# Fitting a nanobody to a DUF6968 protein

A phenylalanine sits on one strand of the DUF6968 domain-containing protein from Mycobacteriaceae, its bulky ring followed by a low run of glycine, alanine and glycine. That strand, with a nearby helix and loops, is the site for our binder, a nanobody. Every structure here is modeled, so each effect on binding is a prediction, not a measurement.

Target sequence: MDLQFDQPIAEREIERSDGGPDVIVKLGPPRPMNPDLPDAGWYCPYRIESLDAEPLVSFGAGIDGIQAIILSLAKIGDYLNSRTDAGLNFLDMDYCGFLSAKLPPVAPVAGR

Starting nanobody: EVQVVESGGGLVQPGGSLRLSCAASGFTLSDPNLLLGWYRQAPGNQHERVAIIDGFGYTNYPDSVKGRFTISRDNAKNTGYLQMNSLKSEDTAVYYCAATVDSPIPELYWGQGTQVTVSS

This is the structural model for those sequences.
Amino acid sequence: MDLQFDQPIAEREIERSDGGPDVIVKLGPPRPMNPDLPDAGWYCPYRIESLDAEPLVSFGAGIDGIQAIILSLAKIGDYLNSRTDAGLNFLDMDYCGFLSAKLPPVAPVAGR
Amino acid sequence: EVQVVESGGGLVQPGGSLRLSCAASGFTLSDPNLLLGWYRQAPGNQHERVAIIDGFGYTNYPDSVKGRFTISRDNAKNTGYLQMNSLKSEDTAVYYCAATVDSPIPELYWGQGTQVTVSS
């Protein structure tokens, strides 16, 4: 089953210093991993276009939809940061302004 | 081939303990995008999630098992675990593990299940 982003929930254009067209990152809506088991976790699909010959299609997974979004943003950030060959830039931000899985996880609030 | 295989089920007295294992092959449990869960099904019932852990180590449990069951993973052995303490007759079920893999297609890969029977 292929992921399709007819209507992404967010997009970002990222500049390249190597003369290629802007890289386009599309984030899809989070969805249940199994619609018949809604407490079996979530995924958040994403697509990265115009970086390579073929677009990259993948997802972040999490306990709920917010965690899946967080993991998707971290996977995107780490991937773009690893692509030093393209000279990617978005507002001079580290990780092109996305997250990283190398950052400390958010801890639960004590006493909740 | 991506596969998970459960083991460690059996017959146990009420109040007893069991540890279930979920051996993974064809992928690694150390992936930051990991989603690993334990589910159970008794006859005539739907699957119930009893534990879930993500790649950051965050966990969740339903109230029915909270404080009694603990999910964990051992990345060196590529194996997940469910420690079940203070077992009750209502915990009797077939237990399944399921996990994501990092791929273009979001899927949960299910094992075949292991029977847990809590009976005096």
């Amino acid at each position: 089953m292929d992921l399709q982003f007819d209507q992404p929930i967010a997009e970002r254009e990222i500049e390249r210093s190597d003369g290629g067209p802007d890289v386009i990152v599309k984030l899809g809506p989070p969805r249940p991993m199994n619609p018949d088991l809604p407490d079996a976790g979530w995924y958040c699909p994403y697509r990265i276009e115009s970086l390579d010959a073929e677009p990259l299609v993948s997802f972040g997974a999490g306990i709920d939809g917010i965690q899946a979004i967080i993991l998707s943003l971290a996977k995107i950030g780490d991937y773009l940061n690893s692509r030093t060959d393209a000279g990617l830039n978005f507002l001079d931000m580290d990780y092109c302004g996305f997250l990283s899985a190398k950052l400390p996880p958010v801890a639960p609030v004590a006493g909740r | 081939e991506v596969q998970v295989v459960e083991s460690g089920g059996g017959l146990v007295q009420p109040g007893g303990s069991l540890r279930l294992s979920c051996a993974a092959s064809g992928f690694t449990l150390s992936d930051p995008n990991l989603l690993l869960g334990w589910y159970r099904q008794a006859p005539g019932n739907q699957h119930e999630r009893v534990a879930i852990i993500d790649g950051f180590g965050y966990t969740n449990y339903p109230d029915s098992v909270k404080g009694r069951f603990t999910i964990s993973r051992d990345n060196a052995k590529n194996t997940g675990y469910l420690q079940m303490n203070s077992l009750k007759s209502e915990d009797t079920a077939v237990y399944y593990c399921a996990a994501t893999v990092d791929s273009p297609i979001p899927e949960l890969y299910w094992g075949q299940g292991t029977q847990v029977t809590v009976s005096s």

Numbering runs sequentially along each chain rather than following an antibody scheme. Replacements always belong to the nanobody, whose binding loops are CDR1, CDR2 and CDR3. Each design is built from and compared with the current lead, the best so far.

## The flanks of CDR2 and CDR3

What do Thr59Asn and Glu107Met do to the starting nanobody?

Result: Computed binding goes up, and both are kept. Before and after, position 59 only grazes target Ile63 and position 107 target Met33, so these contacts leave the gain unexplained.

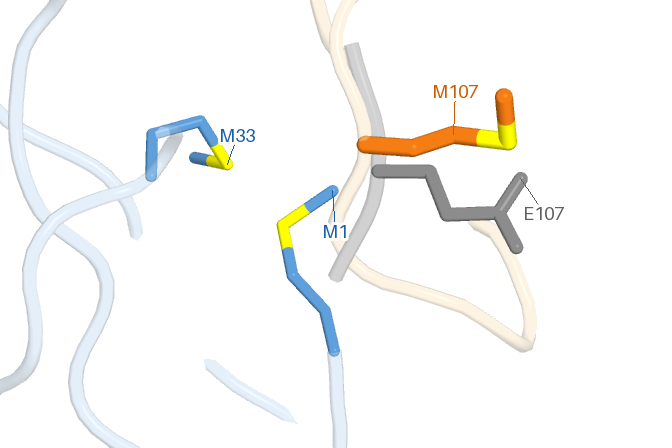
Glu107Met beside target Met1 and Met33, with the old side chain gray, the new one orange and target residues blue. In every panel, a dashed line is a polar contact in that particular model; the discussion ignores those that don't recur across predictions.

How do Tyr58Pro and Asp102Thr fare?

Result: Computed binding goes down sharply. No reliable pose emerges. In the current lead, Tyr58 hydrogen-bonds to the backbone of target Val106, and Asp102 forms a salt bridge with target Lys75. Neutral threonine cannot supply that charge pair, and proline may distort CDR2.

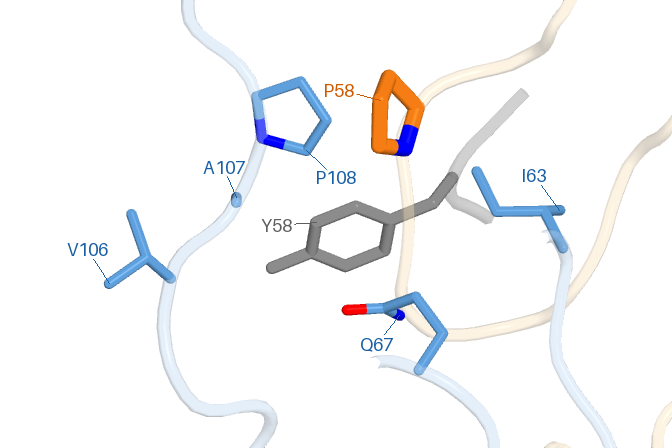
Tyr58Pro, laid onto the earlier pose, near target Gln67, Val106 and Pro108.

What about Pro32Ile, Tyr58Asn, Pro104Asp and Met107Glu?

Result: Computed binding holds about level, and the current lead stays. Asn58 gives up tyrosine's backbone bond, while position 32 shifts from target Ala101 to target Leu71. Either these changes matter little or they offset one another.

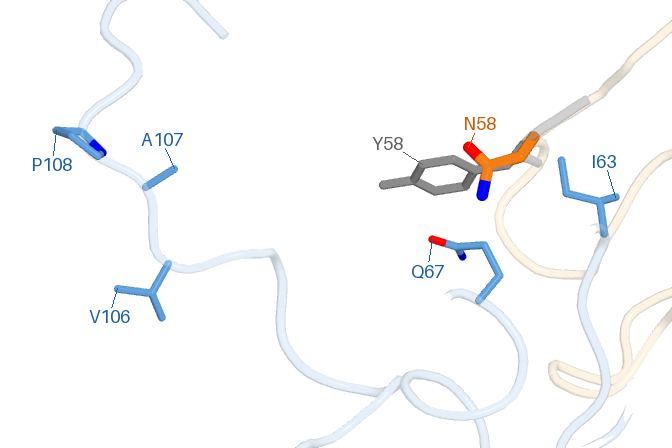
Tyr58Asn with target Ile63, Gln67 and Val106.

## The strand and its neighboring hydrophobic patch

What follows from Asn33Ile, Leu35His, Ile52Asn and Pro106Tyr?

Result: Computed binding goes far down. The nanobody cannot be placed with confidence. Isoleucine lacks the amide with which Asn33 can bond to the backbone of target Phe59 and Ala61, and two nonpolar partners of target Ile63 turn polar. Either could hurt, as could extra bulk at 106.

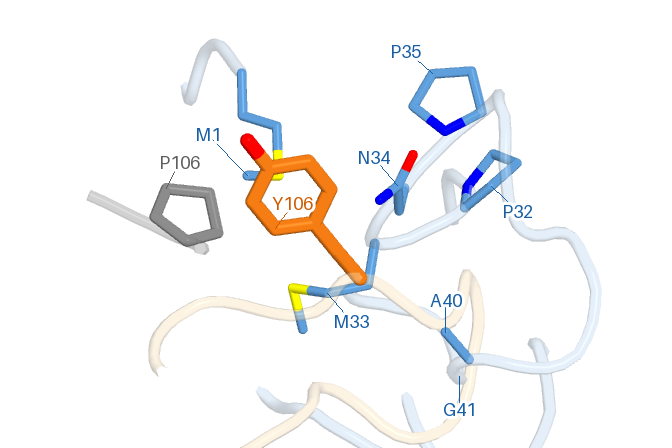
Pro106Tyr, superimposed on the earlier pose, near target Met1, Met33 and Ala40.

How does the interface take Asn59Phe and Pro106Glu?

Result: Computed binding goes down steeply. The nanobody's Pro106 nestles against target Leu3, Tyr43 and Phe59, whereas glutamate finds no lasting partner. A charge probably suits this hydrophobic patch poorly, though the peripheral replacement at 59 may contribute.

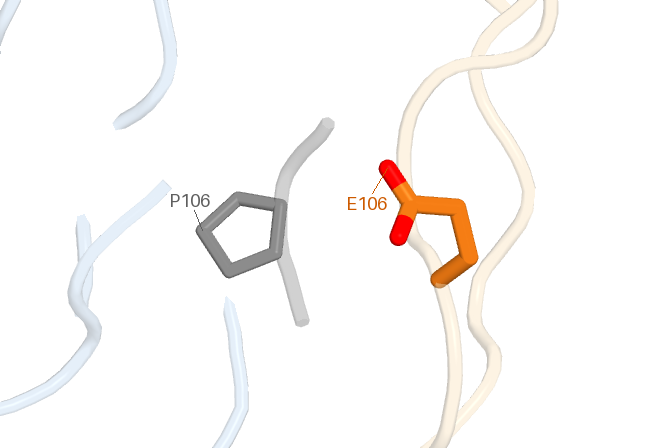
Pro106Glu, with the old binder laid onto the new pose and no target residue close enough to draw.

What happens with Pro32Val, Leu35Phe, Tyr58Arg and Ile105Asp?

Result: Computed binding goes down a long way. The pose is uncertain. In the current lead, Leu35 lies over target Gly41, Ala61, Gly62 and Ile63. Such small residues let the chains approach closely, perhaps leaving no room for a ring.

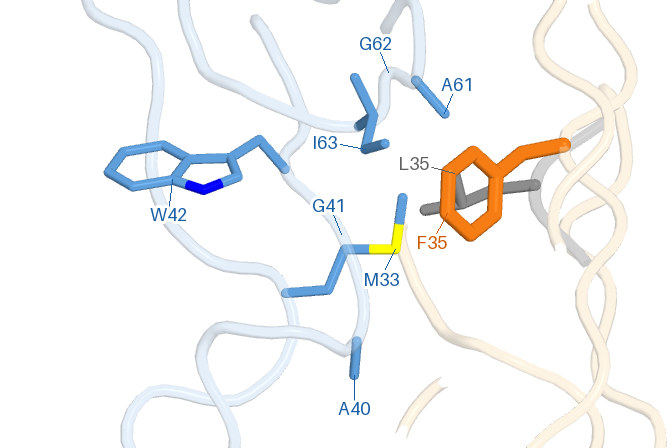
Leu35Phe with target Gly41, Ala61, Gly62 and Ile63.

And Asn33Gly with Leu35Asp?

Result: Computed binding goes down heavily. No dependable complex is predicted. Glycine removes the side chain that reaches the target's backbone, and aspartate would probably bury a charge where leucine offers a nonpolar surface.

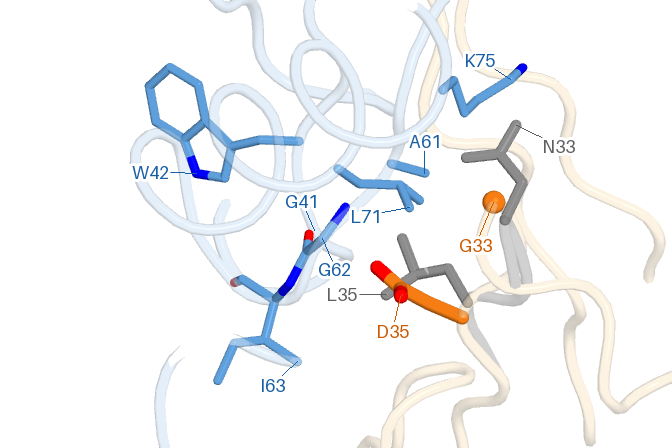
Leu35Asp and Asn33Gly, laid onto the earlier pose, near target Ala61, Gly62 and Leu71.

Where do Phe56Met, Val101Trp, Pro106Leu and Leu108Thr take the design?

Result: Computed binding goes down. Leu106 still covers the hydrophobic patch, but Met56 loses the ring's contacts, including target Leu71, and Thr108 lets go of target Met33. Thinner nonpolar packing is a plausible cause.

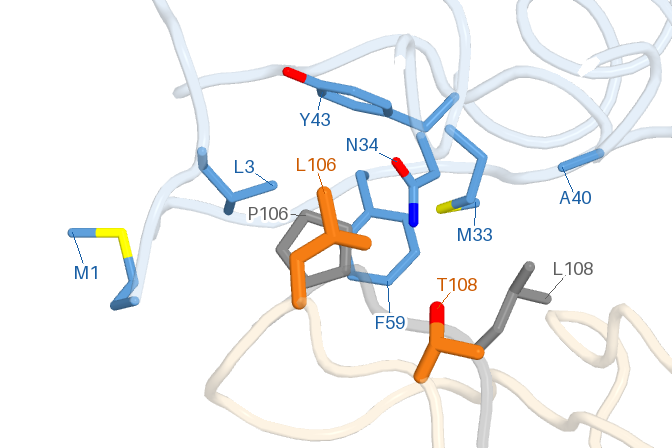
Pro106Leu and Leu108Thr with target Leu3, Met33, Tyr43 and Phe59.

## Around target Met33 and Gln67

What comes of Ser30Thr, Tyr58Asn, Thr100Val and Ile105Thr?

Result: Computed binding goes up, and all four enter the current lead. Val100 meets target Met33 as threonine does, but with a methyl in place of a hydroxyl, which may suit methionine better. The nanobody's Pro106 now reaches that methionine too. Positions 30 and 105 remain marginal, and losing Tyr58's backbone bond is tolerated. No single replacement can claim the gain.

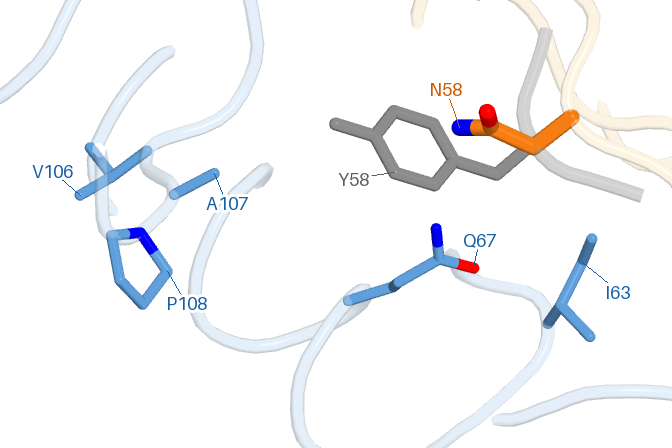
Tyr58Asn beside target Ile63, Gln67 and Pro108.

What do Asp54Glu and Pro104Lys change?

Result: Computed binding goes down markedly. The longer Glu54 gains a hydrogen bond to target Gln67 but gives up aspartate's fit against target Ile63, while Lys104 only skims the surface. Contacts also loosen at nanobody Leu35 and Tyr39, suggesting a shifted fit.

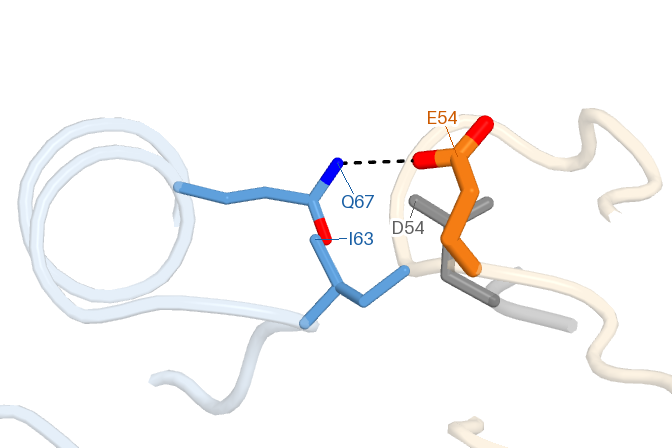
Asp54Glu with target Ile63 and Gln67.

How do Leu35Trp, Phe56Leu, Val100Lys and Ser103Pro perform?

Result: Computed binding goes far down. The model settles on no trustworthy arrangement. Tryptophan may crowd the strand, and lysine would bring a charge beside target Met33.

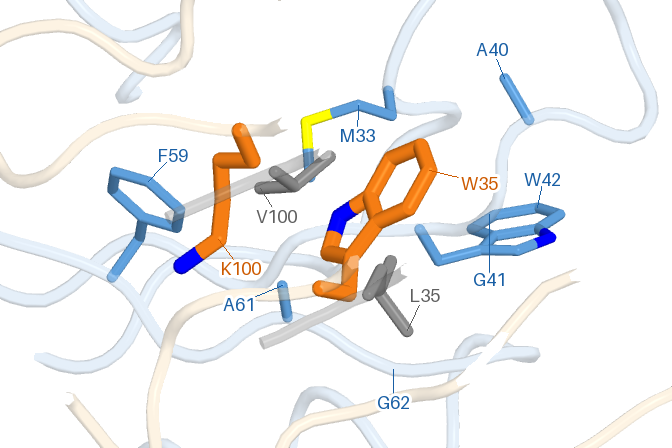
Leu35Trp and Val100Lys near target Met33, Gly41 and Ala61.

What if the design takes Asn58Tyr, Asn59Thr, Val100Thr and Val101Gly?

Result: Computed binding goes down sharply. Tyr58 recovers its bond to target Val106, yet position 100 eases away from target Met33 and the salt bridge to target Lys75 disappears. Three replacements restore starting residues; the fourth, a flexible glycine, may loosen CDR3.

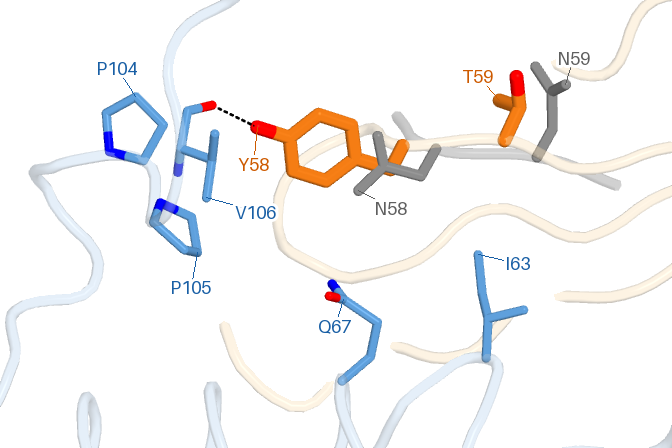
Asn58Tyr and Asn59Thr with target Ile63, Gln67 and Val106.

## Between the helix and the strand

What is the effect of Phe56Met, Asn59Asp, Asp102Ile and Ser103Asn?

Result: Computed binding goes down by a wide margin. Without a credible pose the cause is unclear, but two partners of the helix are gone: the ring against target Leu71 and the acid paired with target Lys75.

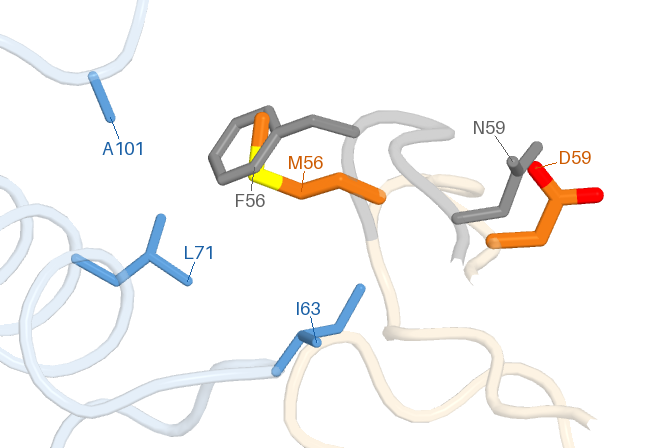
Phe56Met and Asn59Asp near target Ile63, Leu71 and Ala101.

How about Asn33Met with Pro106Trp?

Result: Computed binding goes down steeply. Placement on the target is unreliable. Methionine cannot reproduce asparagine's hydrogen bonds, and tryptophan may be too large for proline's patch.

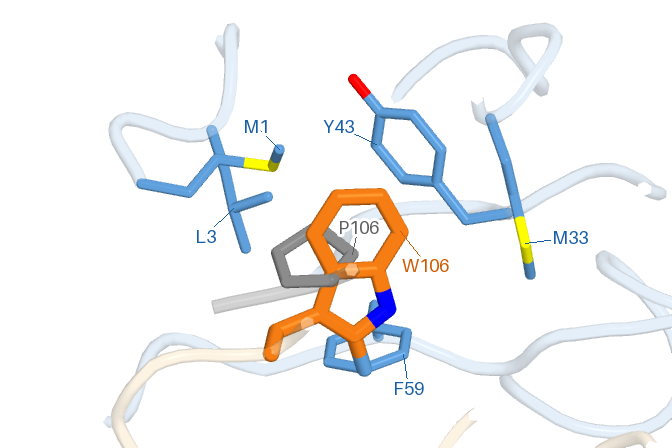
Pro106Trp among target Met1, Leu3, Met33, Tyr43 and Phe59.

What do Asn33Trp and Met107Trp bring?

Result: Computed binding goes down greatly. Trp33 spreads over target Leu71, Ala74, Lys75 and Ala101 but forfeits the bonds to the strand, while Trp107 hardly engages. Broader packing apparently does not make up for those bonds.

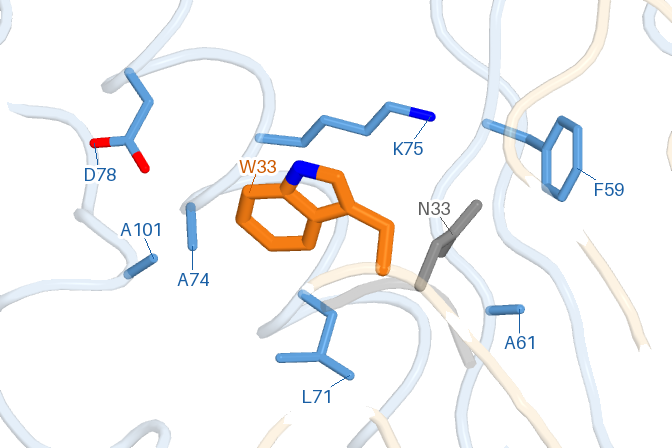
Asn33Trp with target Phe59, Ala61, Leu71 and Lys75.

How does a design with Val101Tyr and Pro106Val compare?

Result: Computed binding goes far down. No convincing pose is found. Valine is nonpolar too, so proline may also matter for loop shape, or the large tyrosine at 101 may be responsible.

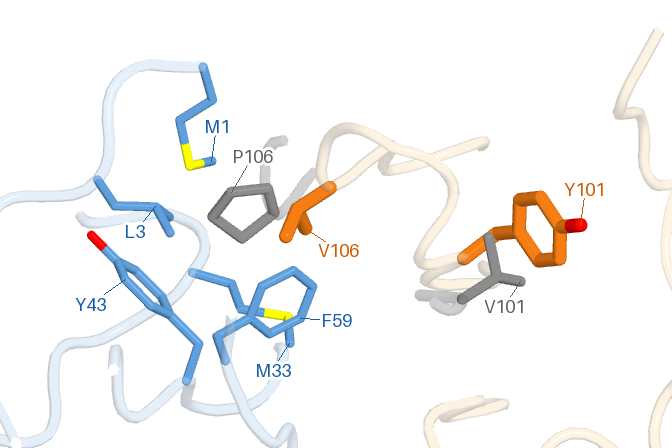
Pro106Val and Val101Tyr near target Leu3, Tyr43 and Phe59.

What happens with Pro32Ile and Val101Ile?

Result: Computed binding goes up, and the pair joins the current lead. Where proline merely brushes target Leu71 and Ala101, Ile32 rests against both and against target Lys75. Ile101 stays at the fringe of target Phe59. Better helix packing is the likely reason, although Pro32Ile brings no net gain in its earlier combination.

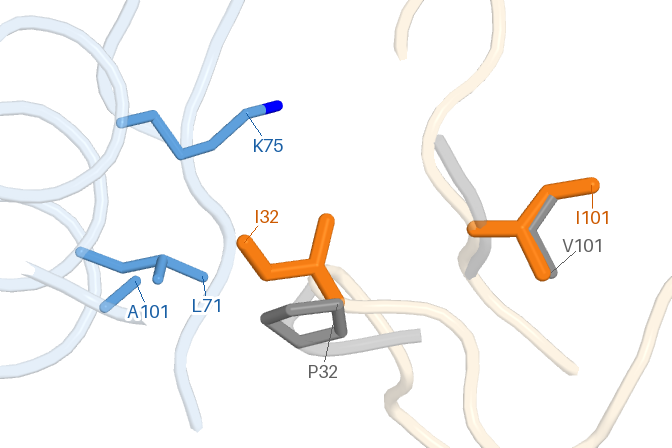
Pro32Ile and Val101Ile with target Leu71, Lys75 and Ala101.

What about Asp54Thr and Ile101Phe?

Result: Computed binding goes down heavily. Thr54 touches target Ile63 and Gln67, and Phe101 adds no close contact. Nanobody Ile32, Asn33 and Leu35 all lose some packing, hinting that the disturbance spreads to CDR1.

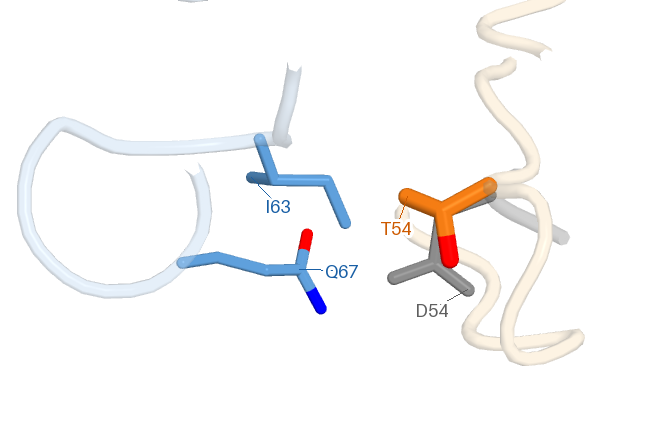
Asp54Thr beside target Ile63 and Gln67.

## The whole interface

The best design carries Ser30Thr, Pro32Ile, Tyr58Asn, Thr59Asn, Thr100Val, Val101Ile, Ile105Thr and Glu107Met. Its computed binding is far above the starting nanobody's, and its interface is confidently predicted.

Final nanobody: EVQVVESGGGLVQPGGSLRLSCAASGFTLTDINLLLGWYRQAPGNQHERVAIIDGFGNNNYPDSVKGRFTISRDNAKNTGYLQMNSLKSEDTAVYYCAAVIDSPTPMLYWGQGTQVTVSS

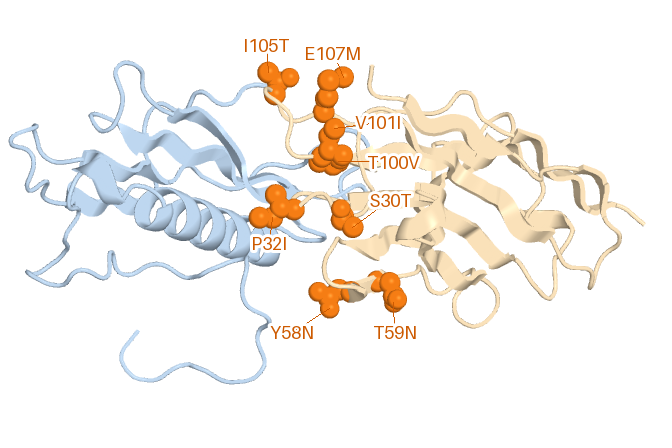
The final complex, with the target pale blue, the binder pale orange and side chains that differ from the start as orange spheres.

Because replacements always come in groups, preferences at single positions are inferences. Along the strand, the predictions favor a binder with Asn33 bonding to the backbone of target Phe59 and Ala61, and Leu35 lying over target Ala61 through Ile63. They favor compact Pro106 against target Leu3, Tyr43 and Phe59, with nonpolar Val100 and Leu108 around target Met33.

At the helix, they favor hydrophobic Ile32 and Phe56 against target Leu71, and acidic Asp102 opposite target Lys75. The binder's Ile52 and short Asp54 flank target Ile63. Its framework residues Tyr39, His47, Arg49 and Trp110, never varied, meet the target loop from Leu37 to Ala40.

The predictions argue against charge or aromatic bulk at binder positions 35 and 106, large rings at 101, and giving up Asn33, Asp54 or Asp102. An extra hydrogen bond at the rim appears to be worth less than keeping this central fit intact.